Researcher: Which surface does the nanobody cover on this bacterial winged helix DNA-binding domain-containing protein?

Target: MVVNLFQNFNKAFESKVRLGIMSILMVNDNVDFSTLKDLLQVTDGNLASHSKALEELNYIKISKQFIGKKPNTTYEATEIGKKAFADHLNSLELLLKSNK

Starting nanobody: EVQLVESGGGLVQPGGSLRLSCAASGRTSSDDMMAWYRQAPGKGRELVAGIDPKGETQYADSVKGRFTISRDNAKNTLYLQMNSLRPEDTAVYYCAAVIDGDTDDEDSDDPYKMYWGQGTLVTVSS

Modelled complex:
């Protein structure tokens, strides 16, 4: 059996923005848009497109509501997303150790 | 661009009912939040009712139990059923669409852009 060193890599996390989103959401519940944008230092459109990609994979949940008269958007990791991220980190760590 | 066209406003007696419609076109999708706002003479614009992409609704306390927001995604149309109308409901009613992540502003503090209709007048008077 031929083992591709990259076949265990999750392509969703090859983007630094998507990697960053998941990193923040692994340790913070229910983060709003402005907080996530400030931590990642990205544009509104860049955050929106990458978070949509993660939502389509069911790795995050995006919630929209009104707080007072203003729209508000919040983000949280799903259990599926948390496991996928943890698996990716483990695969990277094992790869680094195996290439010494 | 987004275009929102309200209809259904008019003059009605206290206790009466009206149904407002808002036809949406352009860069809208079923993934956008939509809402009804109103502006009474001499006052600021306030949220009346909102509906999210999952169909969950929010209402101002002053209209709970009397107003119902709904949307028809196939027709791209937002509705507001207003029952038991009172004189204090007199206002211009605006349809709004909240479009996430489609902005040219790189450093905006808000994650959305709001698009507004031109409004429809509702007058509740004897």
């Amino acid at each position: 059996m031929v083992v591709n060193l990259f076949q265990n890599f999750n392509k969703a996390f090859e983007s630094k923005v998507r990697l960053g989103i998941m990193s923040i959401l692994m340790v913070n519940d229910n983060v709003d848009f402005s907080t996530l944008k400030d931590l990642l230092q990205v544009t509104d459109g860049n955050l929106a497109s990458h978070s949509k990609a993660l939502e389509e994979l069911n790795y995050i949940k995006i919630s929209k509501q009104f707080i007072g008269k203003k729209p508000n958007t919040t983000y949280e990791a799903t259990e599926i997303g948390k496991k996928a991220f943890a698996d990716h980190l483990n695969s990277l760590e094992l790869l680094l150790k195996s290439n010494k | 661009e987004v275009q929102l066209v309200e209809s259904g406003g008019g003059l009605v007696q206290p206790g009466g009912s009206l149904r407002l419609s808002c036809a949406a076109s352009g860069r809208t999708s079923s993934d956008d939040m939509m809402a009804w706002y109103r502006q009474a003479p001499g006052k600021g614009r306030e949220l009346v009712a909102g509906i999210d992409p999952k169909g969950e609704t929010q209402y101002a306390d002053s209209v709970k139990g009397r107003f119902t927001i709904s949307r028809d995604n196939a027709k791209n149309t937002l509705y507001l059923q207003m029952n038991s109308l009172r004189p204090e409901d007199t206002a211009v009613y605006y349809c709004a669409a909240v479009i996430d992540g489609d902005t040219d502003d790189e450093d905006s503090d808000d994650p959305y852009k709001m698009y507004w209709g031109q409004g429809t007048l509702v007058t509740v008077s004897s």

Modeller: It covers the target's strands carrying K64, F66 and P71, the loop between them, and a helical patch around F33, K37 and D44. Numbering is sequential along each chain, without an antibody scheme. All structures and binding effects here are computed, not measured, and may be mistaken.

Researcher: What do D31T and Q58Y do? In the binder's CDR1, D31 pairs with target K52 and hydrogen-bonds through its backbone to K64. In CDR2, Q58 lies against target F66 and bonds to its backbone.

Modeller: The mutant is inferior to the start by the score. It has no reliable pose, so losing the salt bridge is only a possible cause.

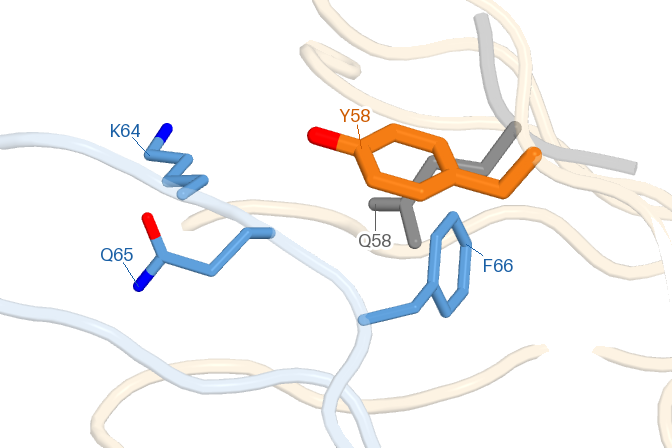
Q58Y, with the old side chain gray and the new one orange, beside target K64, Q65 and F66 in blue. Only one of the repeated predictions is pictured each time, with dashes for its possible hydrogen bonds; the text counts only contacts that most of the models share.

Researcher: And P111G with Y112F in CDR3? P111 rests on target F33, and Y112 on target P71.

Modeller: The score is essentially unchanged, so the starting design stays. G111 only grazes F33 and D44, F112 still meets P71, and binder T103 gains a hydrogen bond to D44. Neither the proline ring nor the hydroxyl seems essential here.

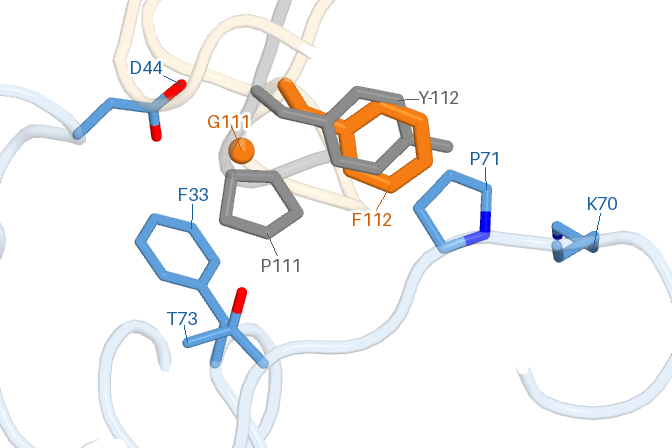
Y112F and P111G near target F33, D44 and P71.

Researcher: What if P111G comes with G101P? G101, also in CDR3, only skims target D44, G45 and A48.

Modeller: The modelled interaction gets much stronger, making this the best design so far. P101 sits against D44, and binder S108 gains a backbone hydrogen bond to it. Proline may stiffen the loop against the helix, though its effect is not isolated.

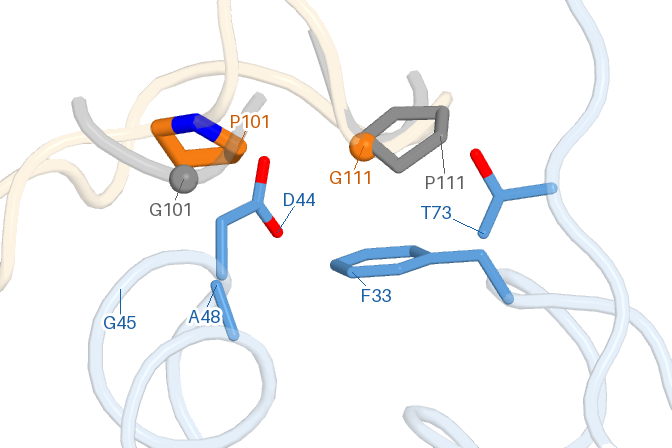
G101P and P111G with target F33, D44, G45 and A48.

Researcher: From there, S108D and G111D? S108 bonds to target D44, while G111 brushes F33 and D44.

Modeller: By the score, that is inferior. D111 reaches F33, but D108 puts a negative charge beside D44, and binder D110 loses its salt bridge to target K70. Trading hydrogen bonds for repulsion probably contributes.

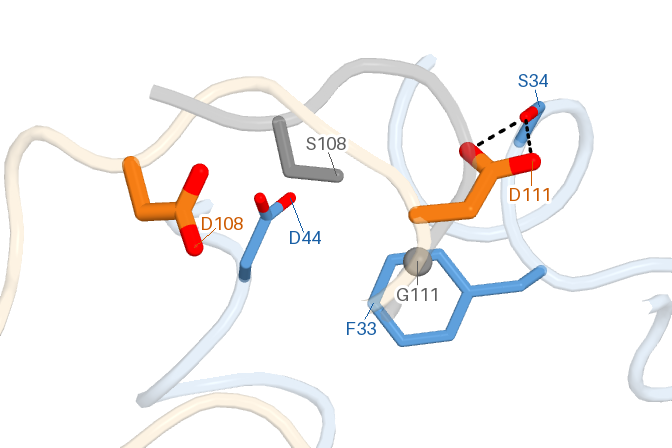
S108D and G111D near target F33, S34 and D44, with the old binder overlaid on the new pose.

Researcher: How about G50S, V98L and E106D? G50 in CDR2 hardly reaches target F66. In CDR3, V98 contacts target P71 and E106 has no steady partner.

Modeller: The modelled interaction gets much weaker. No dependable pose emerges, so contacts cannot show which substitution is responsible.

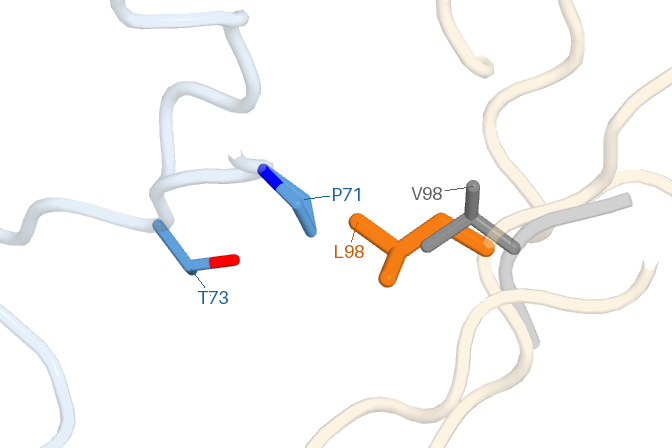
V98L with target P71 and T73.

Researcher: Consider Q58Y, D110N and Y112F, where the old residues engage target F66, K70 and P71 respectively.

Modeller: This mutant scores as inferior to the best design so far. Y58 contacts F66 and bonds to target G68's backbone, and F112 meets P71 and N72. However, the K70 salt bridge goes, binder framework Y37 loses its bond to target K69, and binder M114 leaves P71. These losses may outweigh the gains.

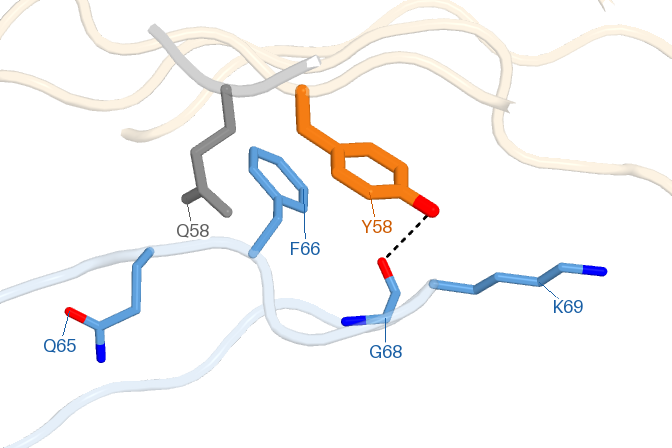
Q58Y among target Q65, F66, G68 and K69.

Researcher: What about S108Y and D109M? Serine bonds to target D44, which D109 barely reaches.

Modeller: The modelled interaction holds about level, and neither is carried forward. Both new residues only graze D44. Serine's bonds thus look dispensable, suggesting that charge matters more in the S108D mutant.

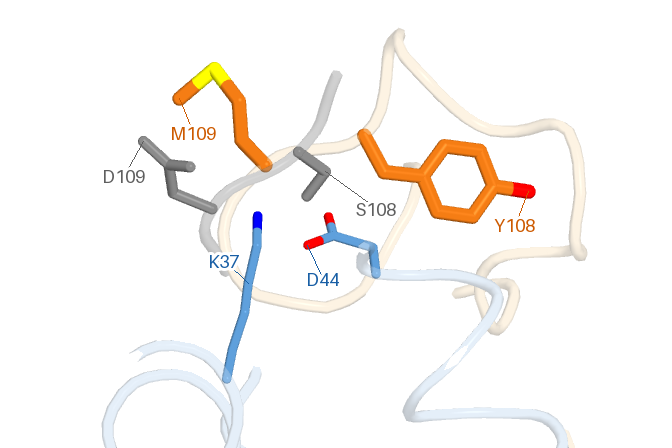
S108Y and D109M beside target K37 and D44.

Researcher: And D102Y with Y112L? In CDR3, D102 skims target G45, while Y112 rests on P71.

Modeller: The pair is inferior by the score. Both positions keep their contacts, but binder M33 leaves P71, and framework Y37 and L47 leave K69. Y37 bonds to G68 instead, and binder E106 to target T43 and N46. The interface seems to shift unfavorably.

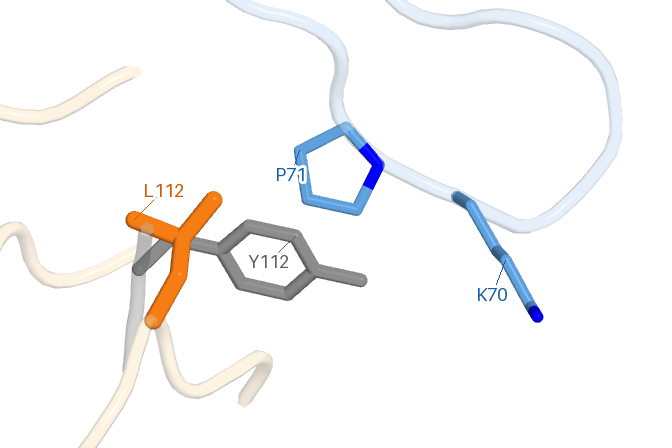
Y112L next to target K70 and P71.

Researcher: What happens with D105E and Y112F? D105 in CDR3 lightly touches target G45, and Y112 lies on P71.

Modeller: The modelled interaction weakens. E105 finds no steady partner, F112 stays on P71, and binder D110 adds packing against K70. These small changes do not explain the result.

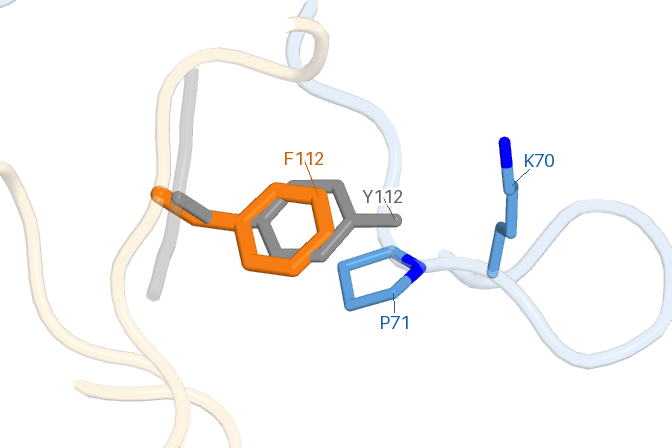
Y112F with target K70 and P71.

Researcher: Take M33L and G111L. In CDR1, M33 nestles against target K64, Q65, F66 and P71, while G111 grazes target F33 and D44.

Modeller: That mutant is far inferior by the score, with no trustworthy pose. Leucine might restrict a bend that glycine permits, but the substitutions cannot be separated here.

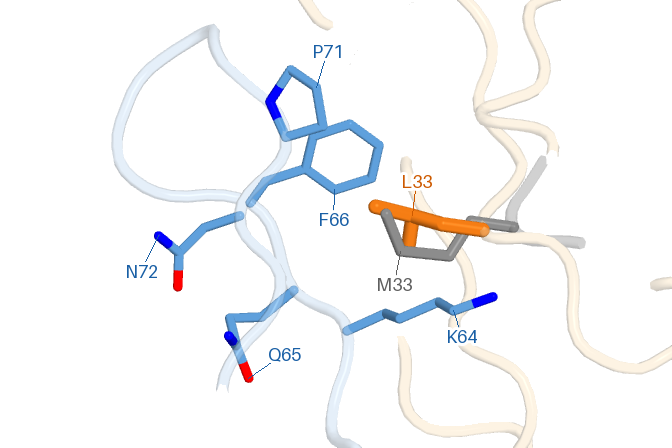
M33L amid target K64, Q65, F66 and P71.

Researcher: And M33Y at that same site, with M34I? Binder M34 scarcely touches target F66.

Modeller: The modelled interaction becomes much weaker, and the pose is uncertain. Tyrosine may be too bulky against the strands, or isoleucine may disturb the support for CDR1.

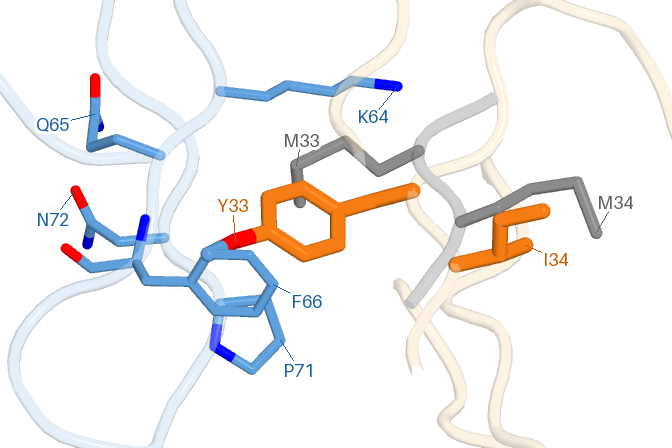
M33Y and M34I near target K64, Q65, F66 and P71.

Researcher: What of D100E, E106L and D110T in CDR3? D100 pairs with target K64 and D110 with K70, while E106 lacks a stable contact.

Modeller: The result is inferior by the score. E100 bridges to both K52 and K64, but L106 finds no partner and T110 loses K70. Binder D109 gains a backbone bond to D44, bringing like charges close. The extra salt bridge apparently cannot offset the other changes.

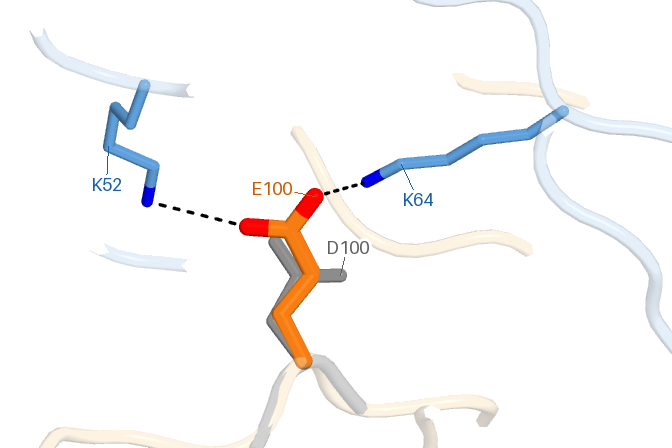
D100E with target K52 and K64.

Researcher: How does T103E with D110N fare? T103 brushes target G45 and S49, and D110 has that K70 salt bridge.

Modeller: It is superior by the score and becomes the best design so far. E103 lies against S49 and hydrogen-bonds to it, while the backbones of binder N110 and D109 bond to D44. Glutamate's longer reach and these bonds to the helix plausibly repay the lost bridge.

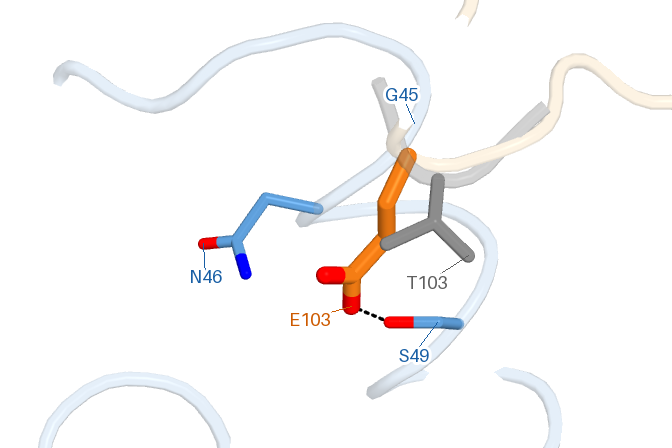
T103E beside target G45, N46 and S49.

Researcher: On that background, D109L and Y112V? D109 now pairs with target K37 and bonds to D44 despite their like charges. Y112 contacts P71.

Modeller: The modelled interaction gets weaker. Both new side chains meet P71, but binder positions 107 and 109 lose their salt bridges to K37, and E103 shifts toward T43 and N46. Giving up the charge pairing may be the cost.

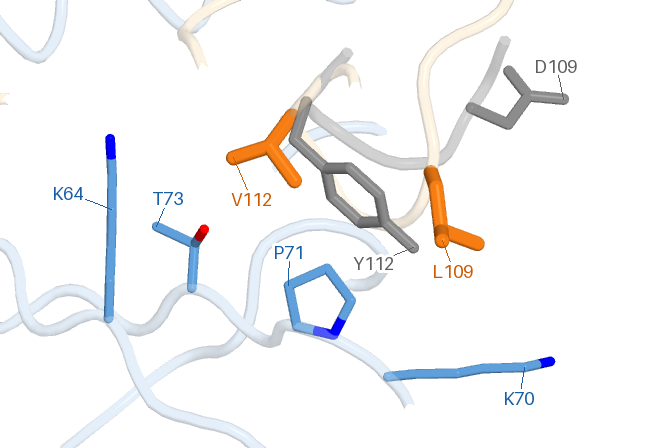
D109L and Y112V near target K64, K70 and P71, with the old binder overlaid on the new pose.

Researcher: What about M33L, Q58N and V98F? M33 spans target K64 to F66 and P71, Q58 bonds to F66's backbone, and V98 touches F66 and P71.

Modeller: Together they strengthen the modelled interaction, giving a new best design so far. L33 and F98 keep those partners, while N58 rests on F66 and bonds to G68's backbone. Binder D32 gains a salt bridge to K64, although binder D31, A35 and Y37 lose contacts. The aromatic ring may cover the hydrophobic patch better, but no substitution is isolated. M33L is evidently tolerated here, which casts suspicion on its earlier partner, G111L.

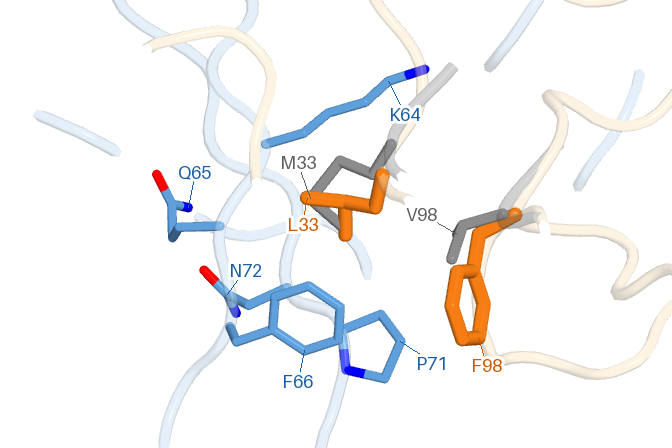
M33L and V98F with target K64, Q65, F66 and P71.

Researcher: And N58L with G111M? N58 contacts target F66 and G68, and G111's backbone now bonds to target D44.

Modeller: By the score, the mutant is inferior. L58 stays on F66 and M111 meets target F33 and T73, but both hydrogen bonds vanish. Nonpolar contact seems a poor replacement for them.

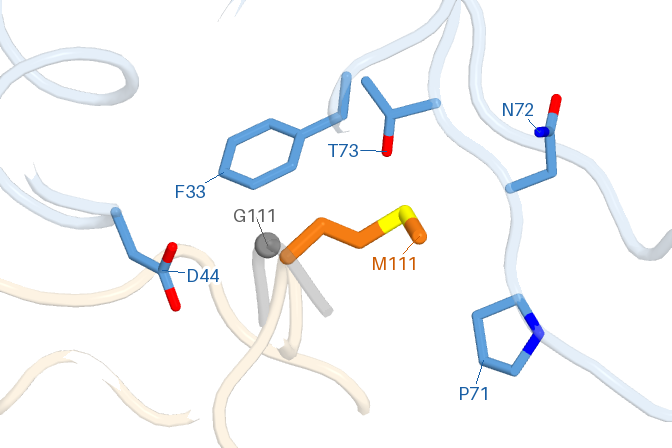
G111M near target F33, D44 and T73.

Researcher: Which design is best overall?

Modeller: The one carrying M33L, Q58N, V98F, G101P, T103E, D110N and P111G. It is far superior to the start by the score, with moderate confidence in its predicted interface.

Its sequence: EVQLVESGGGLVQPGGSLRLSCAASGRTSSDDLMAWYRQAPGKGRELVAGIDPKGETNYADSVKGRFTISRDNAKNTLYLQMNSLRPEDTAVYYCAAFIDPDEDDEDSDNGYKMYWGQGTLVTVSS

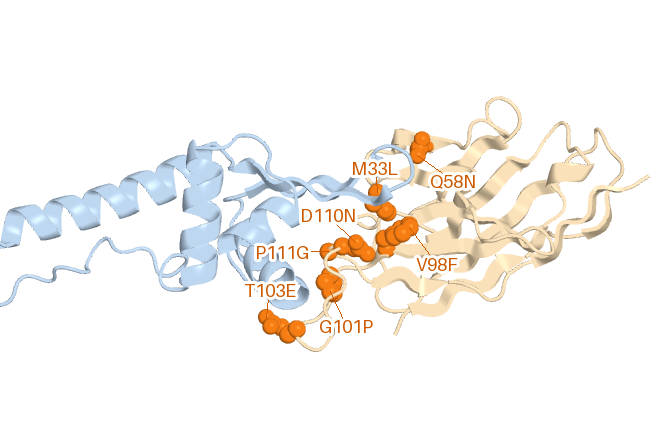
The whole final complex, with the target pale blue, the binder pale orange and side chains that differ from the start as orange spheres.

Researcher: What does this target want from a binder?

Modeller: On the strands, the predictions favor hydrophobic binder residues L33, F98 and Y112 over the target's F66 and P71 patch, an amide at 58 bonding to target backbone, and acidic D32 and D100 paired with target K64. On the helices, they favor binder P101 against D44, E103 reaching N46 and S49, acids at 107 and 109 for K37, and a CDR3 backbone that bonds to D44, with glycine at 111.

They disfavor mutants with an acid at binder position 108, larger residues at 111, tyrosine at 33 or 58, or aliphatic residues at 112. Because the substitutions come in groups, each of these preferences remains an inference.